# Shaping a minibinder against a DUF3224 protein

We started with a helical minibinder of 80 residues, set against a DUF3224 domain-containing protein from Pseudomonadota.

Target sequence: MLEFKLVTRPVDVKVTEVANVEGQTVMSGKMFGVAFFKDGRIAVKDFVNSSDLLKGSGPMFGYSTYTFDDGSSITARYAGAIKDGKAKGEYTILSGTGTYANATGTGGFESVQSGFKGAFLYDGRFIIKTP

Starting binder: SKERFEEEVQKYLDELFEFIAENMKGITKSQREKIMKLIQKILKKARKVQESDDDVDEEEIEEAIKKIEKYLKEAIKILS

Co-folded model of the target and the binder:
């Protein structure tokens, strides 16, 4: 099991209001992050997020690539929800490179209060199986 | 203003994240822990200003910016 702390920021995010549904928005965009793993490694996270929020709450999903300092990477789909400004989700590992070639597995994440608009802090984990 | 403060801090975090991405190879576990702690200090300082009442004065905002700049410079030095 890999445990990490993740800090993310938006890169290019669009929010579209839904006509005739008050408080409903669809958000999509590119985001970027840095993950600090308990084993001492750092990874950068490039990801695309999509969310369907009624008054700031609702489902979300996306695709993340974590690239470690040795060049190895993990690509995962995530799905979850945002409720009252707090996000929680689950990862499904789709692929990997280098050390994580042919990796499968699962994971999860939950937001931690950052207190700062424009940057988000998460606790995350991967349970990885390599052939 | 709080809005200007938020923009400045976001700009510093963008700079730091890019520098980490470019320089993360070859740093030790101890250096990574220091960088993580510095990021947490930045976010904690930013949170305090963001959660303050709207009457937080500009001197307090400028002092917070100076502290955050100091933390940023310390993190960049570790990565250099």
């Amino acid at each position: 099991m890999l445990e990490f702390k993740l800090v993310t920021r938006p890169v290019d995010v669009k929010v579209t209001e839904v006509a005739n549904v008050e408080g409903q928005t669809v958000m999509s965009g590119k985001m970027f992050g840095v993950a600090f793993f308990k084993d001492g490694r750092i990874a950068v996270k490039d990801f695309v997020n999509s969310s369907d929020l009624l008054k700031g709450s609702g489902p979300m999903f996306g695709y993340s690539t974590y690239t470690f300092d040795d060049g190895s990477s993990i690509t995962a789909r995530y799905a979850g929800a945002i409720k009252d400004g707090k996000a929680k989700g689950e990862y499904t590992i789709l692929s990997g490179t280098g050390t994580y070639a042919n990796a499968t597995g699962t994971g999860g994440f939950e937001s931690v209060q950052s207190g700062f608009k424009g940057a988000f802090l998460y606790d995350g984990r991967f349970i990885i199986k390599t052939p | 203003s709080k809005e200007r403060f938020e923009e400045e801090v976001q700009k510093y975090l963008d700079e730091l994240f890019e520098f980490i991405a470019e320089n993360m190879k070859g740093i030790t576990k101890s250096q990574r822990e220091k960088i993580m702690k510095l990021i947490q200090k930045i976010l904690k300082k930013a949170r305090k200003v963001q959660e303050s009442d709207d009457d937080v004065d500009e001197e307090e905002i400028e002092e917070a910016i100076k502290k955050i700049e100091k933390y940023l410079k310390e993190a960049i030095k570790i990565l250099s």

The binder laid two helices across the target's strands and adjoining loops. On helix 1, Phe17 rested among target Val7, Thr8, Arg9, Phe32 and Val34, while Asp14 formed a salt bridge with Arg9. Helix 2 covered target Phe36, and both helices closed around target Phe116.

Every structure and outcome here came from computation, and none was checked at the bench. Each variant was built on the best design so far, which we'll call the template. Mutations always refer to the binder.

## E6R, V9I, D14E and K25S

Binder Glu6 and Val9 lay against target Phe116, Asp14 paired with Arg9, and Lys25 touched Asp69. With these four mutations introduced, predicted affinity fell. The variant could not be placed reliably on the target, so the cause stayed hidden.

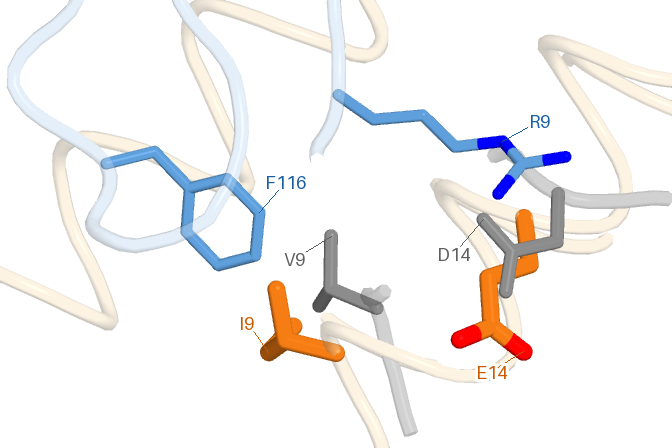
D14E and V9I are overlaid on the template's pose near target Arg9 and Phe116, with old side chains gray, new ones orange and target residues blue. Here and below, any dashes link polar atoms that lie close in one sampled model; some don't hold up in repeat predictions, and the text doesn't count them.

## Q10Y

Gln10, on binder helix 1, touched target Gly118. For Q10Y, computed affinity decreased relative to the template. No dependable pose emerged, though a rigid aromatic ring may have been too bulky beside that loop.

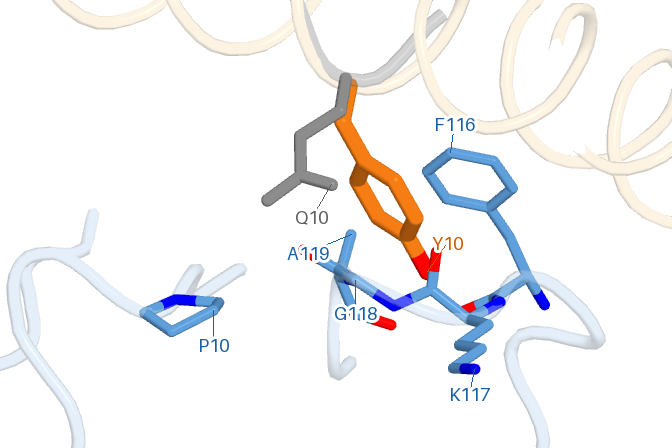
Q10Y is overlaid on the template's pose near target Phe116, Lys117 and Gly118.

## D14L, A21S, L43K and A46V

Binder Asp14 held the salt bridge, Ala21 grazed target Phe32 and Val44, Leu43 brushed Val7 and the Phe116 loop, and Ala46 met Phe116. These mutations weakened predicted binding and left the pose uncertain. Losing a charge pair could have hurt, as could putting lysine in nonpolar surroundings.

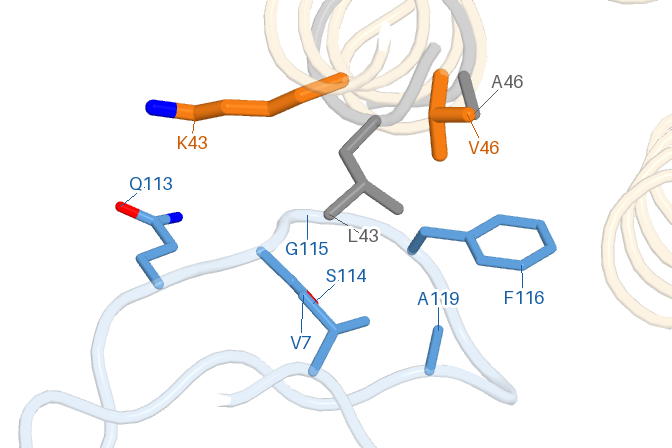
L43K and A46V are overlaid on the template's pose near target Val7 and Phe116.

## M24E, K25R, K29E and E51D

In the binder's loop, Met24 lay on target Ile42, Val44 and Asp69, and Lys25 also reached Asp69. On helix 2, Lys29 touched Gly40 and Glu51 skimmed Gly115. Modelled binding after these mutations was weaker, with no settled pose. A carboxylate at 24 probably suited neither the hydrophobic patch nor its acidic neighbor, but it wasn't tested alone.

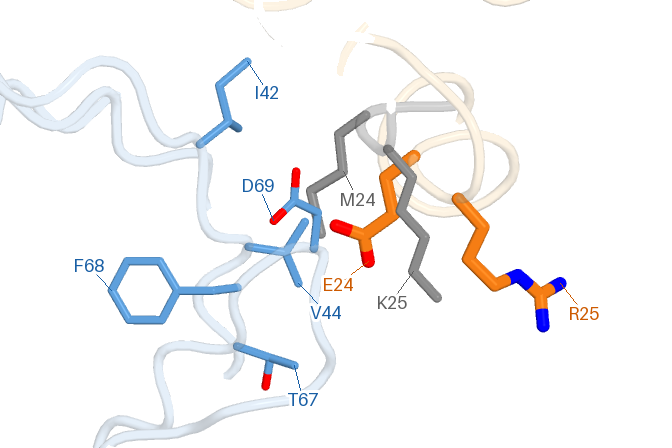
M24E and K25R are shown with target Ile42, Val44 and Asp69.

## M24N, K25N, K29L and Q50I

Here the same binder loop changed, along with Lys29 beside target Gly40, and Gln50, which hydrogen-bonded to the backbone of Phe116 and Lys117. The variant's predicted grip was looser than before, and its placement was unclear. Asparagine would cover a hydrophobic patch poorly, and an isoleucine side chain cannot hydrogen-bond; either might have mattered.

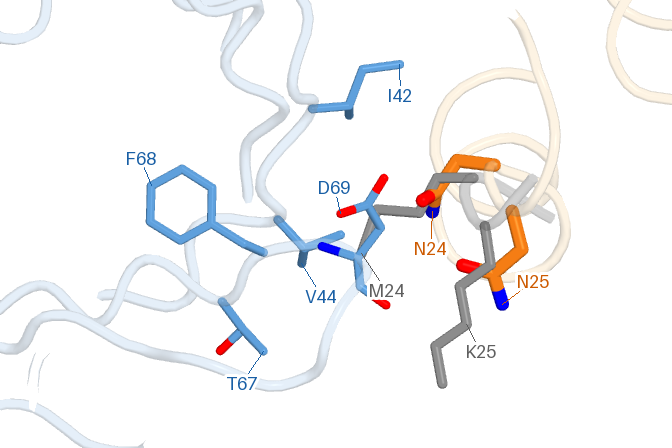
M24N and K25N are shown with target Ile42, Val44 and Asp69.

## A21M and A46P

Binder Ala21 sat at the fringe of target Phe32 and Val44, and Ala46 sat against Phe116. With both replaced, expected affinity fell. There was no trustworthy pose to inspect, but proline may have bent helix 2, or methionine may have lacked room.

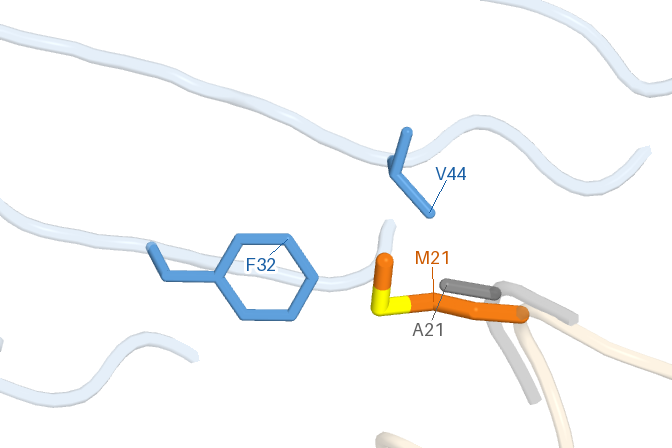
A21M is shown with target Phe32 and Val44.

## Q10T and E51T

Binder Gln10 touched target Gly118, while Glu51 only brushed Gly115. For this pair, predicted affinity increased greatly, and the variant became the template.

Thr10 kept Gly118 and added Arg9 and Phe116, whereas Thr51 stayed peripheral. Binder Leu13 reached target Arg9 and Leu43 reached Leu121, although Gln50 lost its hydrogen bond to Phe116. Compact threonine may have let helix 1 settle more snugly, but the two mutations were never separated.

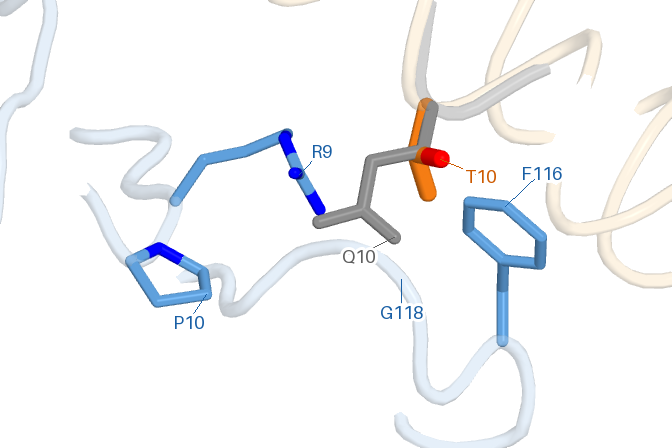
Q10T is shown with target Arg9, Phe116 and Gly118.

## M36A

Met36, on binder helix 2, rested on target Phe36. M36A weakened computed binding. Alanine still touched the ring, but binder Thr10 lost Phe116 and Gly118, and Phe17 lost Thr8. Perhaps methionine's longer side chain had steadied the whole pose.

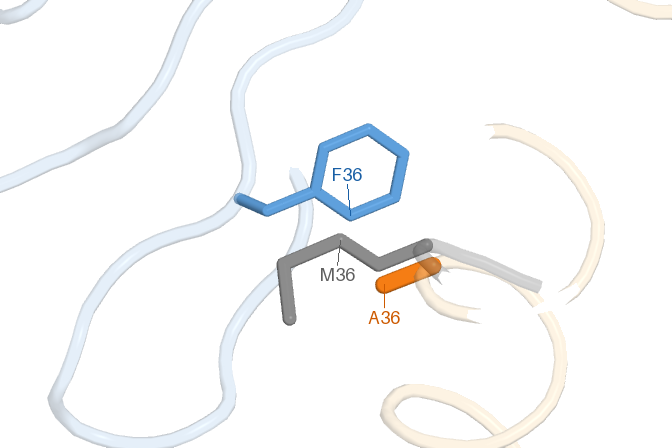
M36A is shown with target Phe36.

## R32S

Binder Arg32 lay along target Arg41 and Ile42 and formed a salt bridge with Asp69. Predicted binding after R32S was much stronger, and the mutation was carried forward.

Serine gave up the salt bridge and nestled against Gly40 and Ile42. Binder Ile27 gained target Ile42, Lys29 gained Asp39 and Leu43 gained Val7, though helix 1 shed some contacts. The small side chain probably let this end of helix 2 fit better, which outweighed an exposed charge pair.

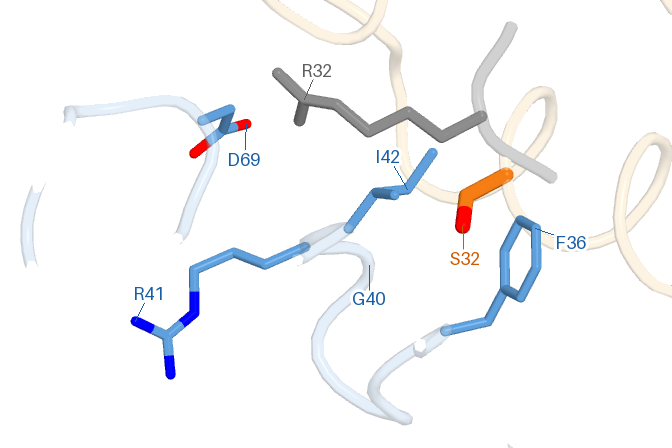
R32S is shown with target Gly40, Arg41, Ile42 and Asp69.

## E6F, K29R, I39V and R47G

Binder Glu6 touched target Phe116, Lys29 touched Asp39 and Gly40, Ile39 met Val7 and Phe36, and Arg47 lay on Gln113 and Gly115. This variant's modelled grip was tighter than before, and all four mutations entered the template.

Phe6 spread over Phe116, Lys117 and Gly118, and Arg29 added a hydrogen bond to the backbone of Lys38. Val39 kept only Val7, and Gly47 hardly reached the target. The aromatic cover and new hydrogen bond were plausible contributors, though neither was isolated.

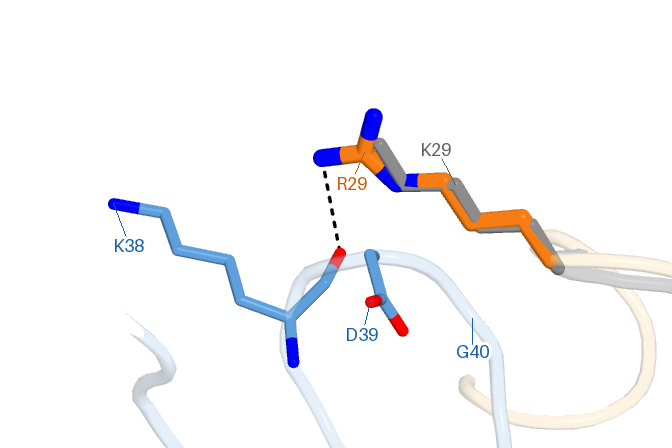
K29R is shown with target Lys38, Asp39 and Gly40.

## L13F, R29E, L43F and A46V

Binder Leu13, Leu43 and Ala46 surrounded target Phe116, and Arg29 bonded to the Lys38 backbone. With these mutations introduced, predicted affinity fell sharply.

Phe43 touched more of the target, including Phe120 and Leu121, but left Phe116. Phe13 lost Arg9, Val46 stayed on Phe116, and Glu29 lost the hydrogen bond. Added bulk may have displaced the helices, and target Asp39 may have repelled the glutamate.

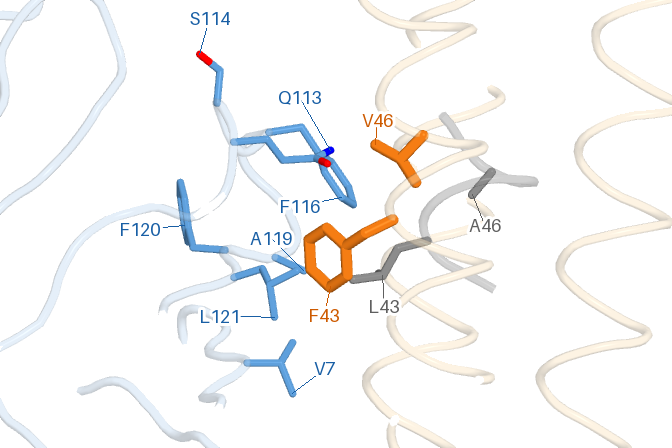
L43F and A46V are shown with target Val7, Phe116, Phe120 and Leu121.

## Q50S

Binder Gln50 lay against target Phe116 and Lys117, hydrogen-bonding to the latter's backbone. For Q50S, computed affinity roughly matched the template, which we kept. Serine retained only Phe116, while small shifts elsewhere traded contacts. That hydrogen bond was apparently dispensable.

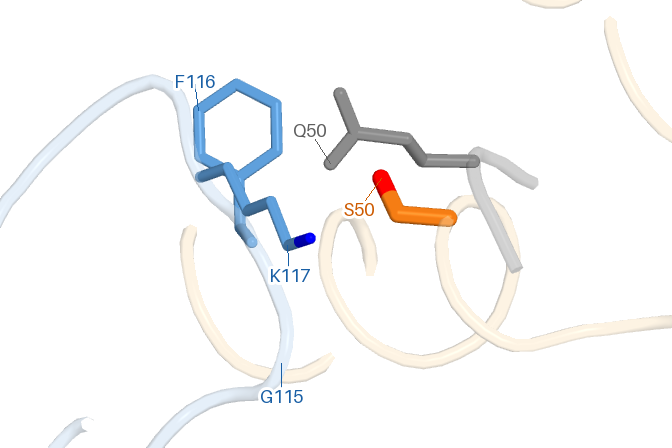
Q50S is shown with target Gly115, Phe116 and Lys117.

## I20V, I27V, M36K and L43V

Binder Ile20 covered target Val34 and Ile42, Ile27 grazed Ile42, Met36 met Lys5 and Phe36, and Leu43 met Ser114 and Phe116. These mutations greatly weakened predicted binding, and no convincing pose remained. The valines may have thinned the hydrophobic face, while the new lysine would have sat near target Lys5.

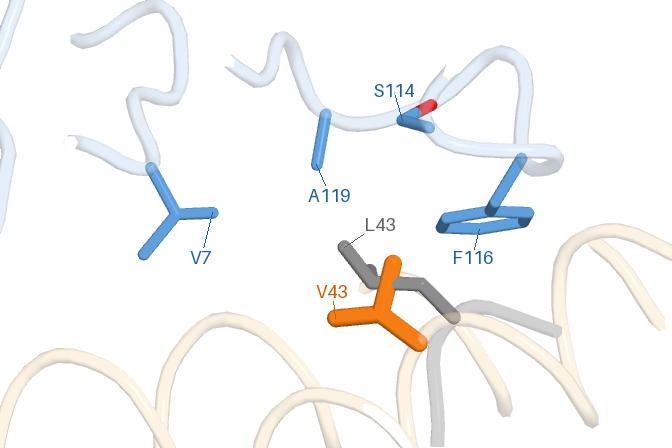
L43V is overlaid on the template's pose near target Val7, Ser114 and Phe116.

## V39P

Val39, in the middle of binder helix 2, touched target Val7. Expected binding after V39P was weaker. Proline kept Val7 and added Phe36, but binder Ile20 lost Val34. Since proline lacks the amide hydrogen a helix needs, backbone strain was a likely cost.

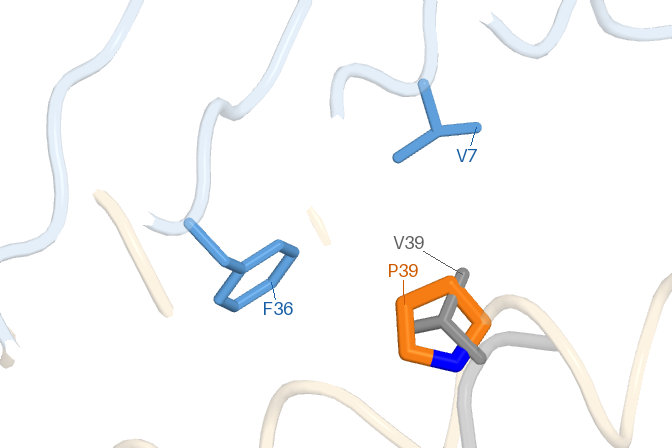
V39P is shown with target Val7 and Phe36.

## F6L, I20T, I27K and S32R

Binder Phe6 covered the target's Phe116 loop, Ile20 met Val34 and Ile42, Ile27 skimmed Ile42, and Ser32 touched Ile42 and bonded to the Gly40 backbone. The variant's predicted grip was far looser than before.

Leu6 lost Gly118, Thr20 lost Ile42, and Lys27 made no lasting contact. Arg32 restored the Asp69 salt bridge without rescuing the design. That agreed with the R32S result, although reduced hydrophobic cover could also have contributed.

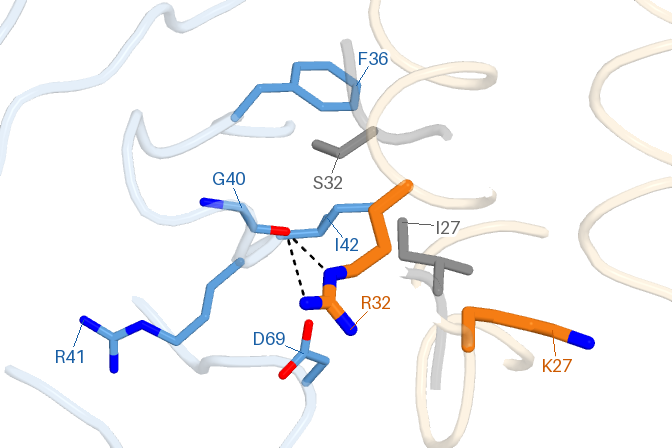
S32R and I27K are shown with target Gly40, Ile42 and Asp69.

## L13W and R29F

Binder Leu13 touched target Arg9 and Phe116, and Arg29 bonded to the Lys38 backbone. With both aromatics introduced, modelled affinity fell steeply.

Trp13 reached Val7 and Ala119 but lost Phe116, and neighboring Thr10 came away from Arg9 and Phe116. Phe29 stayed on Asp39 and Gly40 without the hydrogen bond. Crowding at 13 and the missing bond were both possible causes.

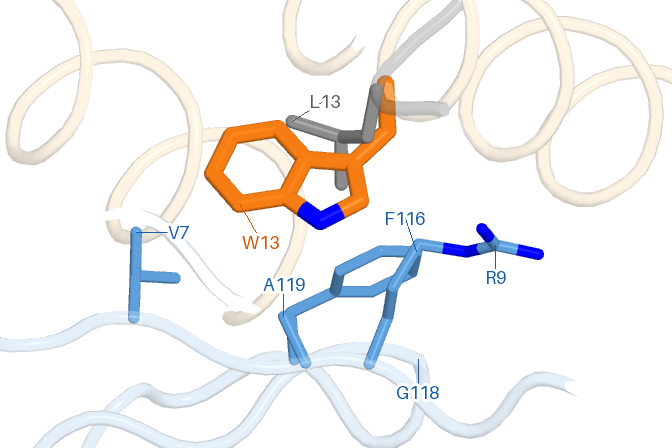
L13W is shown with target Val7, Arg9, Phe116 and Ala119.

## F6L, M24P, A46V and Q50N

Binder Phe6, Ala46 and Gln50 all met target Phe116, while Met24 lay on Ile42, Val44 and Asp69. For this variant, predicted affinity decreased greatly relative to the template. Its pose was unresolved, so we could only suspect that disturbing both ends of the interface was too much.

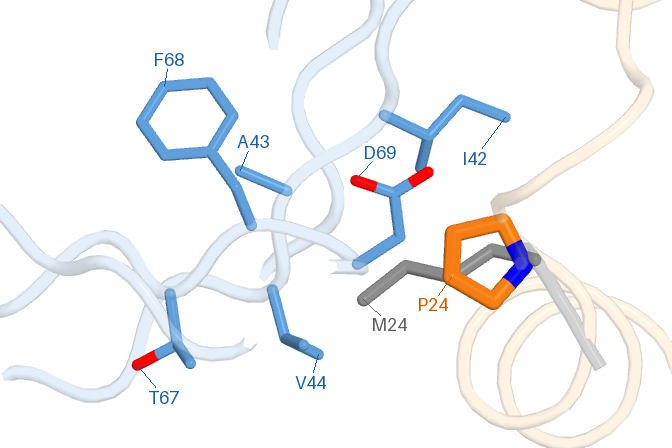
M24P is shown with target Ile42, Val44 and Asp69.

## Q40L and I76E

Binder Gln40 lightly touched target Lys5 and Leu121, and Ile76, on helix 3, had no steady contact. The pair had little effect on computed binding, so the template stayed. Leu40 settled onto Lys5 and Leu121, and Glu76 remained away from the target. Either the extra packing mattered little or the other mutation offset it.

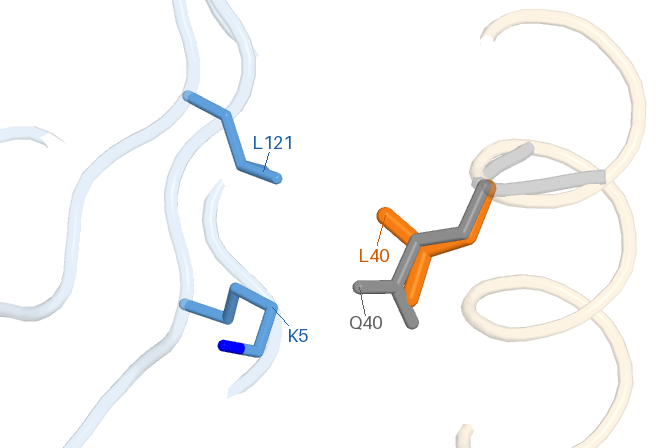
Q40L is shown with target Lys5 and Leu121.

## What this target wanted from a binder

The best design carried E6F, Q10T, K29R, R32S, I39V, R47G and E51T. It was predicted to bind far better than the start, with a confidently modelled interface.

Final binder: SKERFFEEVTKYLDELFEFIAENMKGITRSQSEKIMKLVQKILKKAGKVQTSDDDVDEEEIEEAIKKIEKYLKEAIKILS

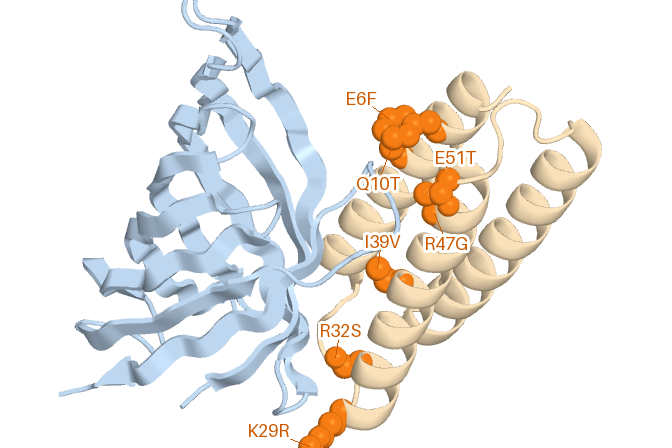
The final complex is shown with the target pale blue, the binder pale orange and side chains that differ from the start as orange spheres.

The predictions favored enclosing target Phe116 with an aromatic at binder position 6, compact threonine at 10, and modest nonpolar side chains at 9, 13, 43 and 46. Across the strands, they favored a hydrophobic face of Phe17, Ile20, Met24, Ile35, Met36 and Val39, with Asp14 paired to target Arg9. Near the target's Lys38 to Gly40 loop, they favored small serine at 32 and arginine at 29, both hydrogen-bonding to backbone. Position 50 tolerated a shorter polar residue.

The clearest things to avoid were the single changes that lowered predicted affinity: tyrosine at 10, arginine rather than serine at 32, alanine at 36 and proline at 39. Aromatics at 13 or 43, and replacements for Met24, appeared only alongside other mutations, so those warnings were less certain. Throughout, the predictions seemed to reward a snug fit of both helices more than any extra contact or salt bridge.